# Reading a tryptophan-centred epitope with an antibody Fv

## The site and the starting antibody

W85 is the residue that gives this site its character: a large aromatic side chain on a helix, open to a binding partner. Next to it on the same helix sits I82, and close by are the loop G79-G80-S81 and a strand carrying W97 and E99. Beyond these lies an acidic edge formed by E101 and E102, followed by Q103 and D104. A binder therefore meets greasy, aromatic and negatively charged surface within a short distance.

The target is a nucleotidyltransferase domain-containing protein from a Spirochaetaceae bacterium. The structures and the outcomes below are all computed by a model, and no experiment has tested them.

Target sequence: MNWTAEDTREVAQRRLKKEAVRAAALEQRRSAAHEHAAKLAQEIGAADTTVRRIWGFGSVFDRRLRFREGSDIDLAVEGGSIVAWKMSQQSDWKIDWVELEEQDDSMLRSVQSAGVVLYER

The binder is an antibody Fv with a heavy and a light chain, each numbered sequentially from its first residue.

Starting design: VH: QVQLQQSGPGLVKPSQTLSLTCTVAGGSISSSGYDWSWIRQPAGKGLEWIGRINYTGITKYNPSLKSRVTISVDTSKNQFSLRLSSVTAEDTAVYYCARGTRVYGAYIYVMDVWGKGTTVTVSS VL: AIRMTQSPSSLSASVGDRVTITCQASQDIGFAVNWYQQKPGKAPKLLIYVMNNLQTGVPSRFSGSGFGTDFTFTISSLQPEDIATYYCQQVFTRAWTFGQGTKLEIK

In silico complex, binder last:
């Protein structure tokens, strides 16, 4: 099949448009995850008085990291109880729940330096 | 399948340090989802949790004992140990080690494997 | 610290009886209670975790219920091998505590 310069240009433009649509959909999903996590953190903190602070970290909150369709929402929690954890697991999103008191200093520093505070008592 | 093998002296003099060791057989002390506890039971009395060390090496202690307790791990020997300083006759008890297993992904552990216990007497 | 108070401290019952042991927490702990059996001269054995979940290999005559501050452990039909001391444990906070124990004897 002999391709004209116009045919080649049209194929390339259709591919770029598809890639832009996928990128916009991923960014919309990342933004929805961020908003959901912030709301959930406020609800958890209100319901579980043992929670002192909730951080968002990982690809939802750190744009240097690659966000993907299957990405978890990463929450790191100072304090908390089974009440807070059970609330997080009722979410439609996959929540990776990290108890900061069970983590070493390297993890703690990483969350504190790159994370976003979503709830603070 | 996992078994806990306790060792250490059964007699300790007052004011000395009680030192016990628990060896993990059939599993790894560093496996995620587990922590490792010491519990004691004076004769005819109930169980008292002393403290634990988790899979990342972080310790937690019973506040009533915290000033006298050290729990440590030796991953090369697959062991964790208890040191209780400045003992008195009130520290006479059976001492158990136990594995804590996480059952809900956060906060909730069950002590599903126990050592056989070591009777420790604090006496002159 | 969360105090766990068991009742009764001891009881005697006949083979086949329904046995009930209660545990009261000093604050709301939701479902966060475990139950252990300790036979004379032996280490404790986990029976029930998170209020009402039966550990693998535990006979179905053992059960648990409750929420908040009041928890119940039940043996539906007492067997001779159930002679033991039973302990509740709160796991709501990181500083775990046990009840004082309930000694069960056969008449």
């Amino acid at each position: 099949m002999n391709w004209t310069a116009e045919d080649t240009r049209e194929v390339a433009q259709r591919r770029l448009k598809k890639e832009a649509v996928r990128a916009a959909a991923l960014e919309q999903r990342r933004s929805a995850a961020h908003e959901h996590a912030a709301k959930l953190a406020q609800e958890i903190g209100a319901a579980d008085t043992t929670v002192r602070r909730i951080w968002g970290f990982g690809s939802v909150f750190d744009r240097r990291l690659r966000f993907r369709e299957g990405s978890d929402i990463d929450l790191a929690v100072e304090g908390g109880s089974i009440v807070a954890w059970k609330m997080s697991q009722q979410s439609d999103w996959k929540i990776d729940w990290v108890e900061l008191e069970e983590q070493d200093d390297s993890m703690l520093r990483s969350v504190q330096s790159a994370g976003v505070v979503l709830y603070e008592r | 399948q996992v078994q806990l093998q306790q060792s250490g002296p059964g007699l300790v003099k007052p004011s000395q340090t009680l030192s016990l060791t628990c060896t993990v057989a059939g599993g790894s002390i560093s496996s995620s989802g587990y922590d490792w506890s010491w519990i004691r039971q004076p004769a005819g009395k109930g169980l008292e949790w002393i403290g634990r060390i988790n899979y990342t090496g972080i310790t937690k202690y019973n506040p009533s004992l915290k000033s006298r307790v050290t729990i440590s791990v030796d991953t090369s020997k697959n062991q964790f140990s208890l040191r209780l300083s400045s003992v008195t006759a009130e520290d006479t008890a059976v001492y158990y080690c136990a594995r804590g297993t996480r059952v809900y992904g956060a906060y909730i552990y069950v002590m599903d494997v126990w050592g056989k216990g070591t009777t420790v007497t604090v006496s002159s | 610290a969360i105090r766990m108070t068991q009742s009764p401290s001891s009881l005697s019952a006949s083979v086949g009886d329904r046995v009930t042991i209660t545990c009261q927490a000093s604050q709301d702990i939701g479902f966060a209670v475990n139950w252990y059996q300790q036979k004379p001269g032996k280490a404790p054995k986990l029976l029930i975790y998170v209020m009402n979940n039966l550990q693998t290999g535990v006979p179905s005559r053992f059960s648990g219920s409750g929420f908040g501050t009041d928890f119940t452990f039940t043996i539906s039909s007492l067997q001779p091998e159930d002679i033991a001391t039973y302990y509740c444990q709160q796991v709501f906070t990181r500083a775990w505590t046990f009840g004082q124990g309930t000694k069960l004897e056969i008449k």

In the starting model, heavy Y107 in CDR-H3 lies at the centre, touching the glycine loop, W85, W97 and E99. Heavy Y104 and A106 pack against W85, heavy N54 and T56 hydrogen-bond at E102, and light R94 forms salt bridges with E99 and E102. Each mutant below is built on the running best, which at first is this design.

## The acidic edge: heavy CDR-H2 and light CDR-L3

The first mutant combines two changes, heavy I58->V in CDR-H2 and light F31->I in CDR-L1. Heavy I58 makes only slight contact with target E101, E102 and Q103, and light F31 only grazes K86. Together, the two changes are predicted to strengthen binding to the target, and both are carried forward. Heavy V58 now packs against E102 and Q103, while light I31 still only grazes K86. Elsewhere, heavy K60 gains a hydrogen bond to the backbone of E101. The smaller valine may simply fit more closely, but the pair gives no way to divide the credit.

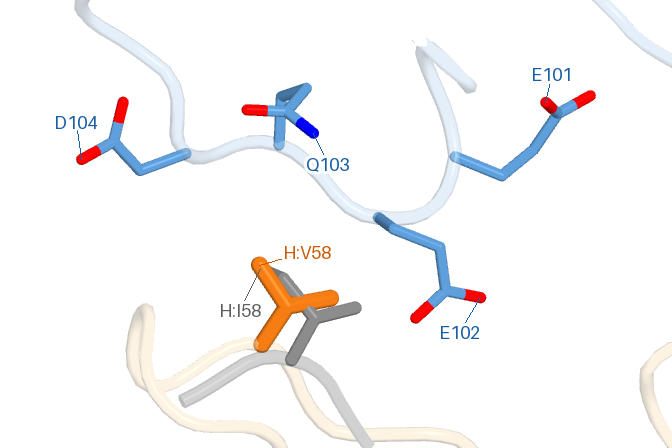
Close-up of heavy I58->V with target residues E101, E102, Q103 and D104; the old side chain is gray, the new one orange and the target's residues blue. These views use one predicted model apiece and draw its polar contacts as dashes; a bond that most other predictions lack is treated as absent in the text.

The next mutant pairs heavy D35->A in CDR-H1 with light R94->K in CDR-L3. Heavy D35 has no steady contact with the target. Light R94 forms salt bridges with E99, E101 and E102 and also packs against E101. For complex formation with the target, the predicted consequence is a gain, and this pair joins the running best. Heavy A35 still touches nothing steadily, and light K94 keeps the salt bridges with E99 and E102 but not the one with E101. The contacts do not explain the improvement; they show only that lysine preserves the positive charge facing the glutamates.

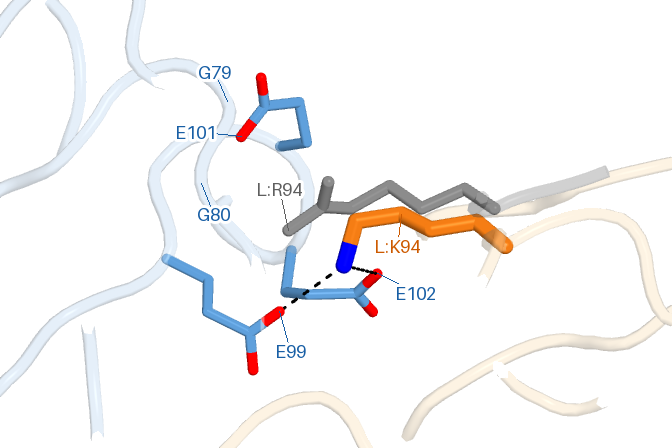
Close-up of light R94->K with target residues G79, G80, E99, E101 and E102.

## Heavy CDR-H3 over W85 and W97

Two tyrosines change together in the next mutant: heavy Y104->F and heavy Y107->W. Heavy Y104 packs on I82 and W85. Heavy Y107 does more: its side chain hydrogen-bonds to the backbone of G79 and to W97, its own backbone hydrogen-bonds to E99, and it packs against G80, S81, I82, W85, W97 and E99. It seems that this mutant binds far less strongly than the running best, as the model predicts it, and the running best stands. The model settles on no reliable pose, so there are no new contacts to read. Both changes remove a tyrosine hydroxyl, and tryptophan is also bulkier, which may matter at so crowded a position.

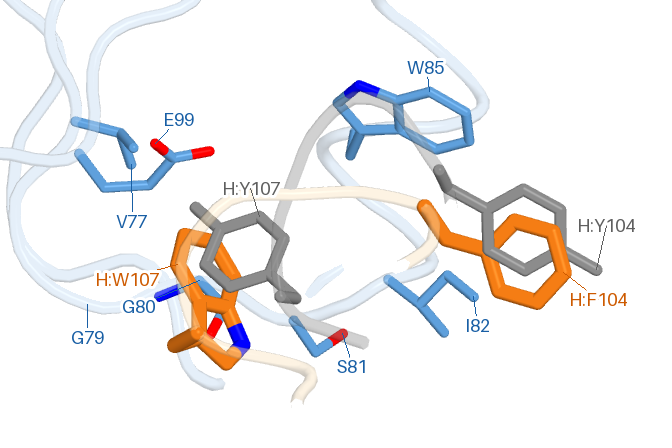
Close-up of heavy Y107->W and heavy Y104->F with target residues V77, G79, G80, S81, I82, W85 and E99.

Heavy I108->P alters the neighbouring residue, whose side chain packs on target I82. The change is predicted to weaken binding to the target severely, and it is dropped. Again the complex cannot be placed with confidence. Proline restricts the backbone far more than isoleucine does, so the loop may no longer hold the shape that presents its neighbours.

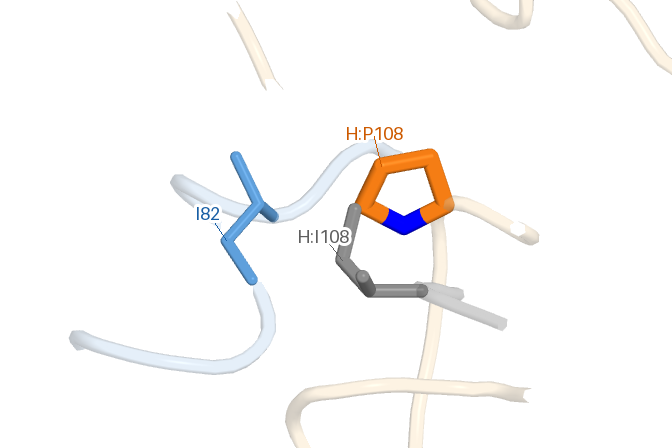
Close-up of heavy I108->P with target residue I82.

The following mutant joins heavy R52->V in CDR-H2 to heavy Y107->T in CDR-H3. Heavy R52 forms a salt bridge with E102, and heavy Y107 holds the network described above. The predicted consequence for complex formation is a large loss, so neither change is kept. No dependable arrangement emerges. One change removes a positive charge and the other an aromatic ring; either could plausibly hurt, and the mutant cannot say which does.

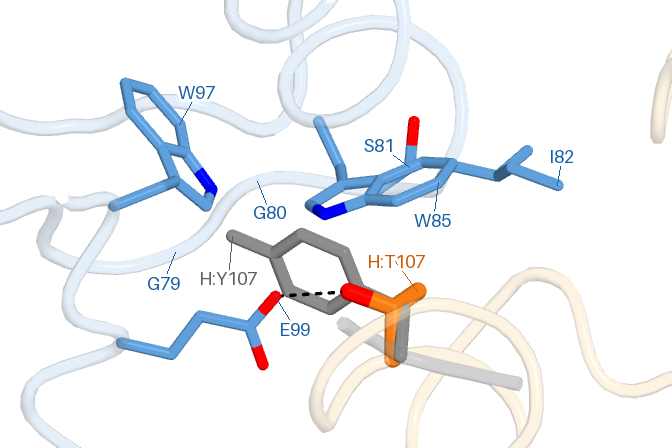
Close-up of heavy Y107->T with target residues G79, G80, S81, I82, W85, W97 and E99.

Heavy Y107->L tests the central position alone, with the same hydrogen bonds and packing at stake. It seems that the leucine mutant binds much less strongly than the running best, at least in the prediction, and the tyrosine stays. The modelled complex is too uncertain to describe. Leucine is greasy but has neither ring nor hydroxyl, so apolar character alone is probably not enough here.

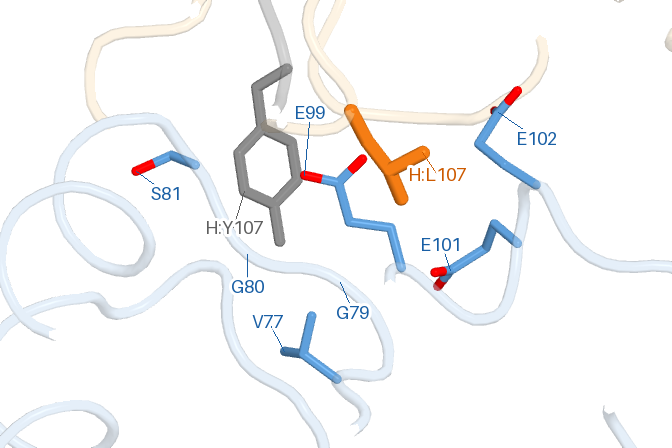
Close-up of heavy Y107->L with target residues V77, G79, G80, S81, E99, E101 and E102.

Heavy A106->E replaces a small side chain that packs against W85 and E99. The glutamate is predicted to weaken binding to the target by a wide margin, and the running best is unchanged. The model offers no trustworthy pose. A longer, charged side chain probably sits poorly where a small apolar one lay against the tryptophan.

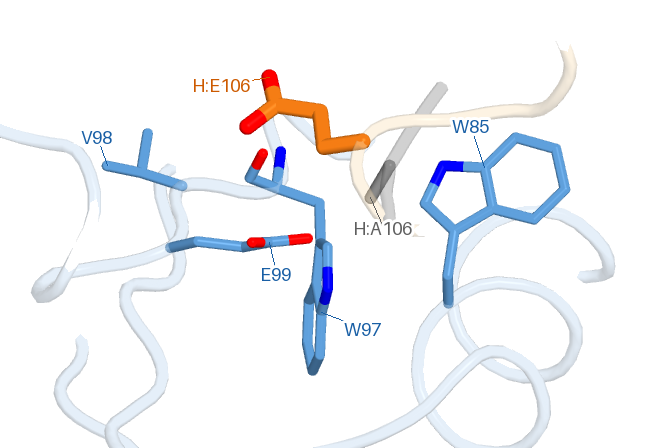
Close-up of heavy A106->E with target residues W85, W97, V98 and E99.

## Light CDR-L1 beside the I82 helix

Light G30->H introduces a side chain where there was none; light G30 has no steady contact with the target. The predicted consequence for complex formation is a gain, and the histidine is carried forward. Light H30 now packs on I82 and V83, and light F92 also comes to pack on I82. The likely reason is added surface: an imidazole ring can cover part of the helix that glycine leaves bare.

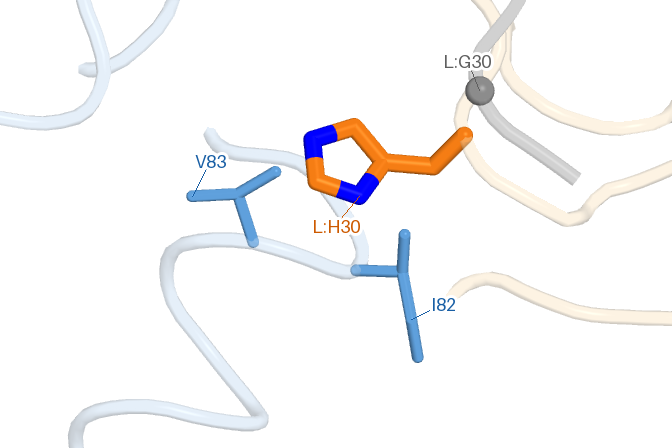
Close-up of light G30->H with target residues I82 and V83.

## Heavy CDR-H3 and light CDR-L3 side by side

Heavy G100->V lies in CDR-H3, at a residue without steady target contact. It seems that this mutant binds about as strongly as the running best, according to the prediction, so the glycine is retained. Heavy V100 makes no steady contact either. Heavy Y109 gains a hydrogen bond to E99, but this brings no predicted advantage. A position that does not touch the target probably has little direct influence on it.

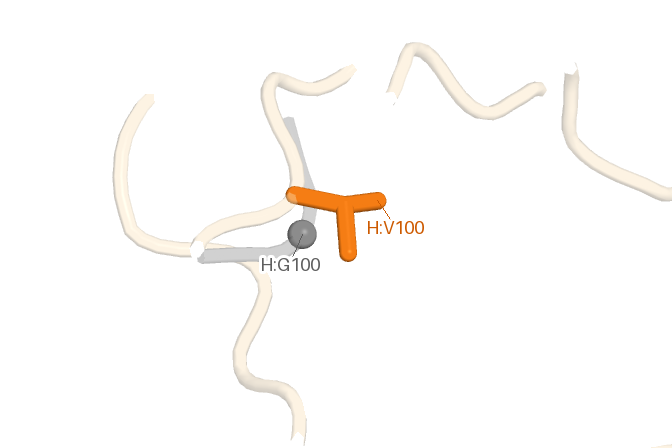
Close-up of heavy G100->V, where no target residue is close enough to be drawn.

Heavy A106->R returns to the alanine that packs on W85 and E99, this time with a positively charged replacement. It is predicted to weaken binding to the target, and the change is not kept. Heavy R106 has no steady contact. Heavy Y107 loses its hydrogen bonds to W97 and the G79 backbone and its packing on G80, though it gains one to the S81 backbone. Heavy R102 forms a new salt bridge with E99. Arginine's size and polarity probably suit this spot poorly, despite the acid nearby.

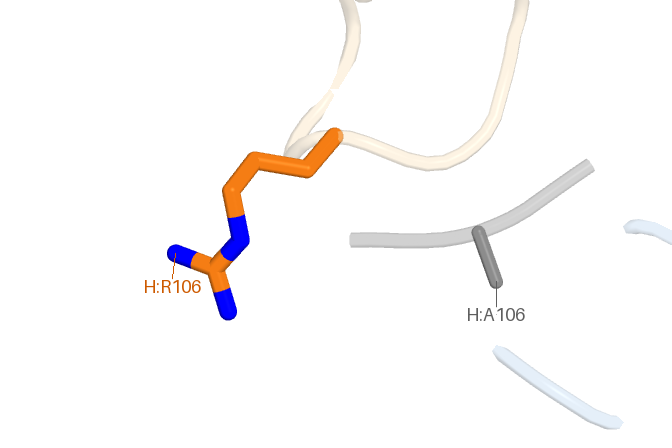
Close-up of heavy A106->R, with the old binder laid onto the new pose; no target residue is close enough to be drawn.

The next mutant carries heavy Y104->L and light K94->Y. Heavy Y104 packs on I82 and W85, and light K94 forms salt bridges with E99 and E102. The predicted consequence for complex formation is a large loss, and both changes are discarded. Heavy L104 still packs on W85 but no longer on I82, while light Y94 has no steady contact. Heavy Y109 gains a hydrogen bond to E102. Losing the lysine's charge may contribute, but the two changes cannot be separated.

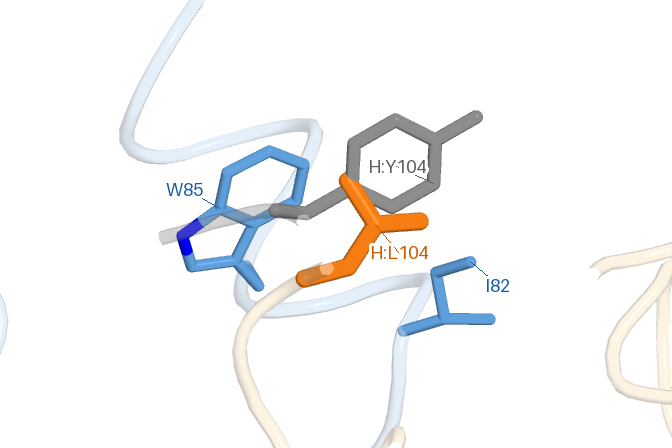
Close-up of heavy Y104->L with target residues I82 and W85.

Heavy Y107->K puts a positive charge at the central position in place of the tyrosine and its network around G79, W85, W97 and E99. It seems that this mutant binds far less strongly than the running best in the model's estimate, and it goes no further. No confident placement results. Nearby glutamates might seem to invite a lysine, but its charge probably cannot replace an aromatic ring among the tryptophans.

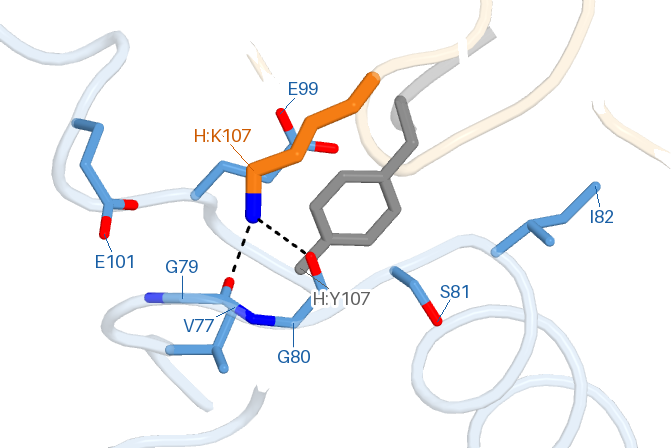
Close-up of heavy Y107->K with target residues V77, G79, G80, S81, I82, E99 and E101.

Light K94->L isolates the light-chain position that bridges E99 and E102. The change is predicted to weaken binding to the target, and the lysine remains. Light L94 makes only slight contact with E101 and E102. Heavy R102 gains a salt bridge with E99, yet heavy Y107 loses its packing on W97 and its hydrogen bond there. The simplest inference is that an uncharged side chain cannot answer the glutamates as lysine does.

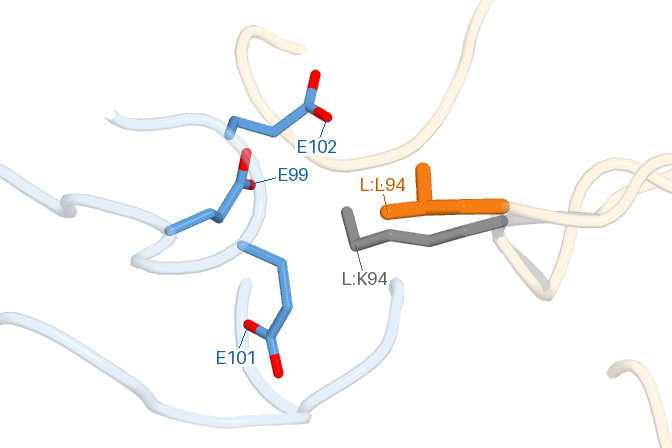
Close-up of light K94->L with target residues E99, E101 and E102.

Heavy I108->L and heavy Y109->V change together in the next mutant. Heavy I108 packs on I82, and heavy Y109 has only a slight contact with E102. The predicted consequence for complex formation is a large loss, and the running best stays. Heavy L108 still packs on I82, while heavy V109 has no steady contact. Farther away, heavy A106 loses W85 and light K94 loses its salt bridge with E102. The local contacts do not account for so large a drop, and the pair leaves its source open.

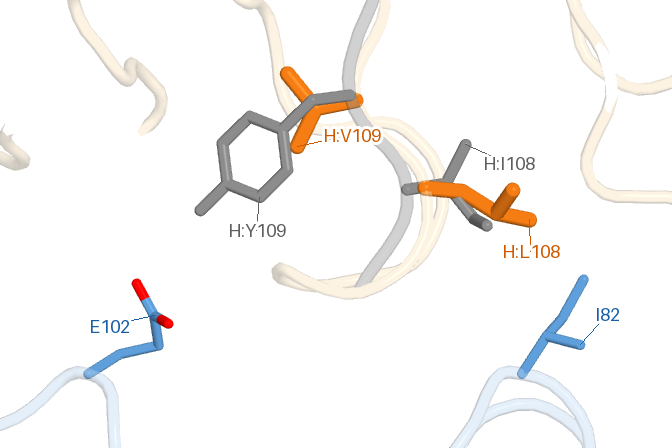
Close-up of heavy I108->L and heavy Y109->V with target residues I82 and E102.

## Heavy CDR-H2 near Q103, and the centre of CDR-H3

Heavy T56->K changes a CDR-H2 residue that, in the running best, only lightly touches E102 and D104. It seems that the lysine mutant binds more strongly than the running best, as predicted, and the change is carried forward. Heavy K56 hydrogen-bonds to Q103, while heavy Y107 gives up its packing on I82. A long, positively charged side chain plausibly suits this acidic edge, although no salt bridge appears.

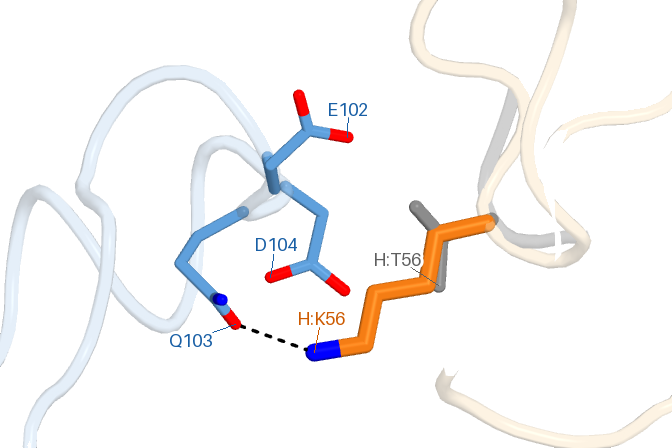
Close-up of heavy T56->K with target residues E102, Q103 and D104.

Heavy Y107->S shrinks the central side chain, whose contacts are otherwise as before. It is predicted to weaken binding to the target drastically, and the tyrosine is kept. Here the contacts can be read: the backbone hydrogen bond to E99 survives, and heavy S107 adds a side-chain one to E99 and packs on E102. Its contacts with the glycine loop, W85 and W97 are gone, as is light K94's salt bridge with E102. Serine is probably too small to fill the space between the tryptophans.

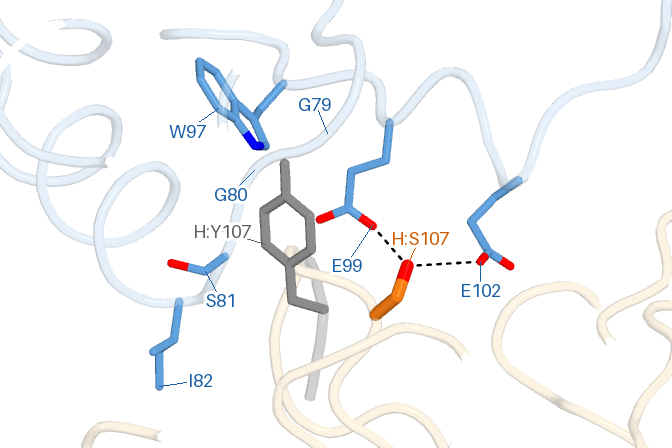
Close-up of heavy Y107->S with target residues G79, G80, S81, I82, W97, E99 and E102.

## The final design and what this target wants

The overall best is the running best after heavy T56->K. It combines heavy D35->A, T56->K and I58->V with light G30->H, F31->I and R94->K, and is predicted to bind far more strongly than the starting design.

Final design: VH: QVQLQQSGPGLVKPSQTLSLTCTVAGGSISSSGYAWSWIRQPAGKGLEWIGRINYKGVTKYNPSLKSRVTISVDTSKNQFSLRLSSVTAEDTAVYYCARGTRVYGAYIYVMDVWGKGTTVTVSS VL: AIRMTQSPSSLSASVGDRVTITCQASQDIHIAVNWYQQKPGKAPKLLIYVMNNLQTGVPSRFSGSGFGTDFTFTISSLQPEDIATYYCQQVFTKAWTFGQGTKLEIK

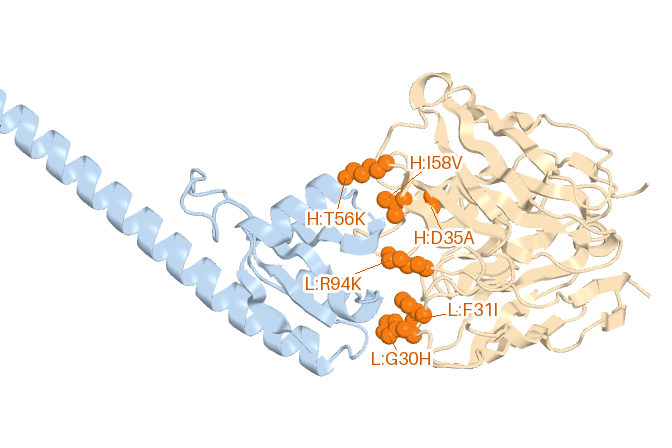
The whole final complex, with the target pale blue, the binder pale orange and the side chains that differ from the start shown as orange spheres.

The predictions favor a binder built around heavy Y107. Tryptophan, threonine, leucine, lysine and serine all fare far worse there, and three of them were tried alone, so the position appears to need tyrosine's ring and hydroxyl together. Beside it, heavy 106 should stay small and apolar against W85, since both glutamate and arginine are predicted to cost binding. Heavy I108 is best left alone: proline is strongly disfavored, while the case against leucine is clouded by its partner change. Heavy Y104 also looks worth keeping, though it was only ever changed in company.

Around this core, the acidic edge calls for positive charge. Light 94 favors lysine over leucine; whether lysine itself improves on arginine is uncertain, because heavy D35 changed at the same time. Lysine at heavy 56 is favored, and heavy R52 is a sensible residue to keep for its salt bridge with E102. Light 30 rewards a ring that can cover I82 and V83, whereas heavy 100, away from the target, offers little either way. What to avoid, then, is bulk or charge against W85, any substitute for the central tyrosine, and the loss of positive charge opposite E99 and E102.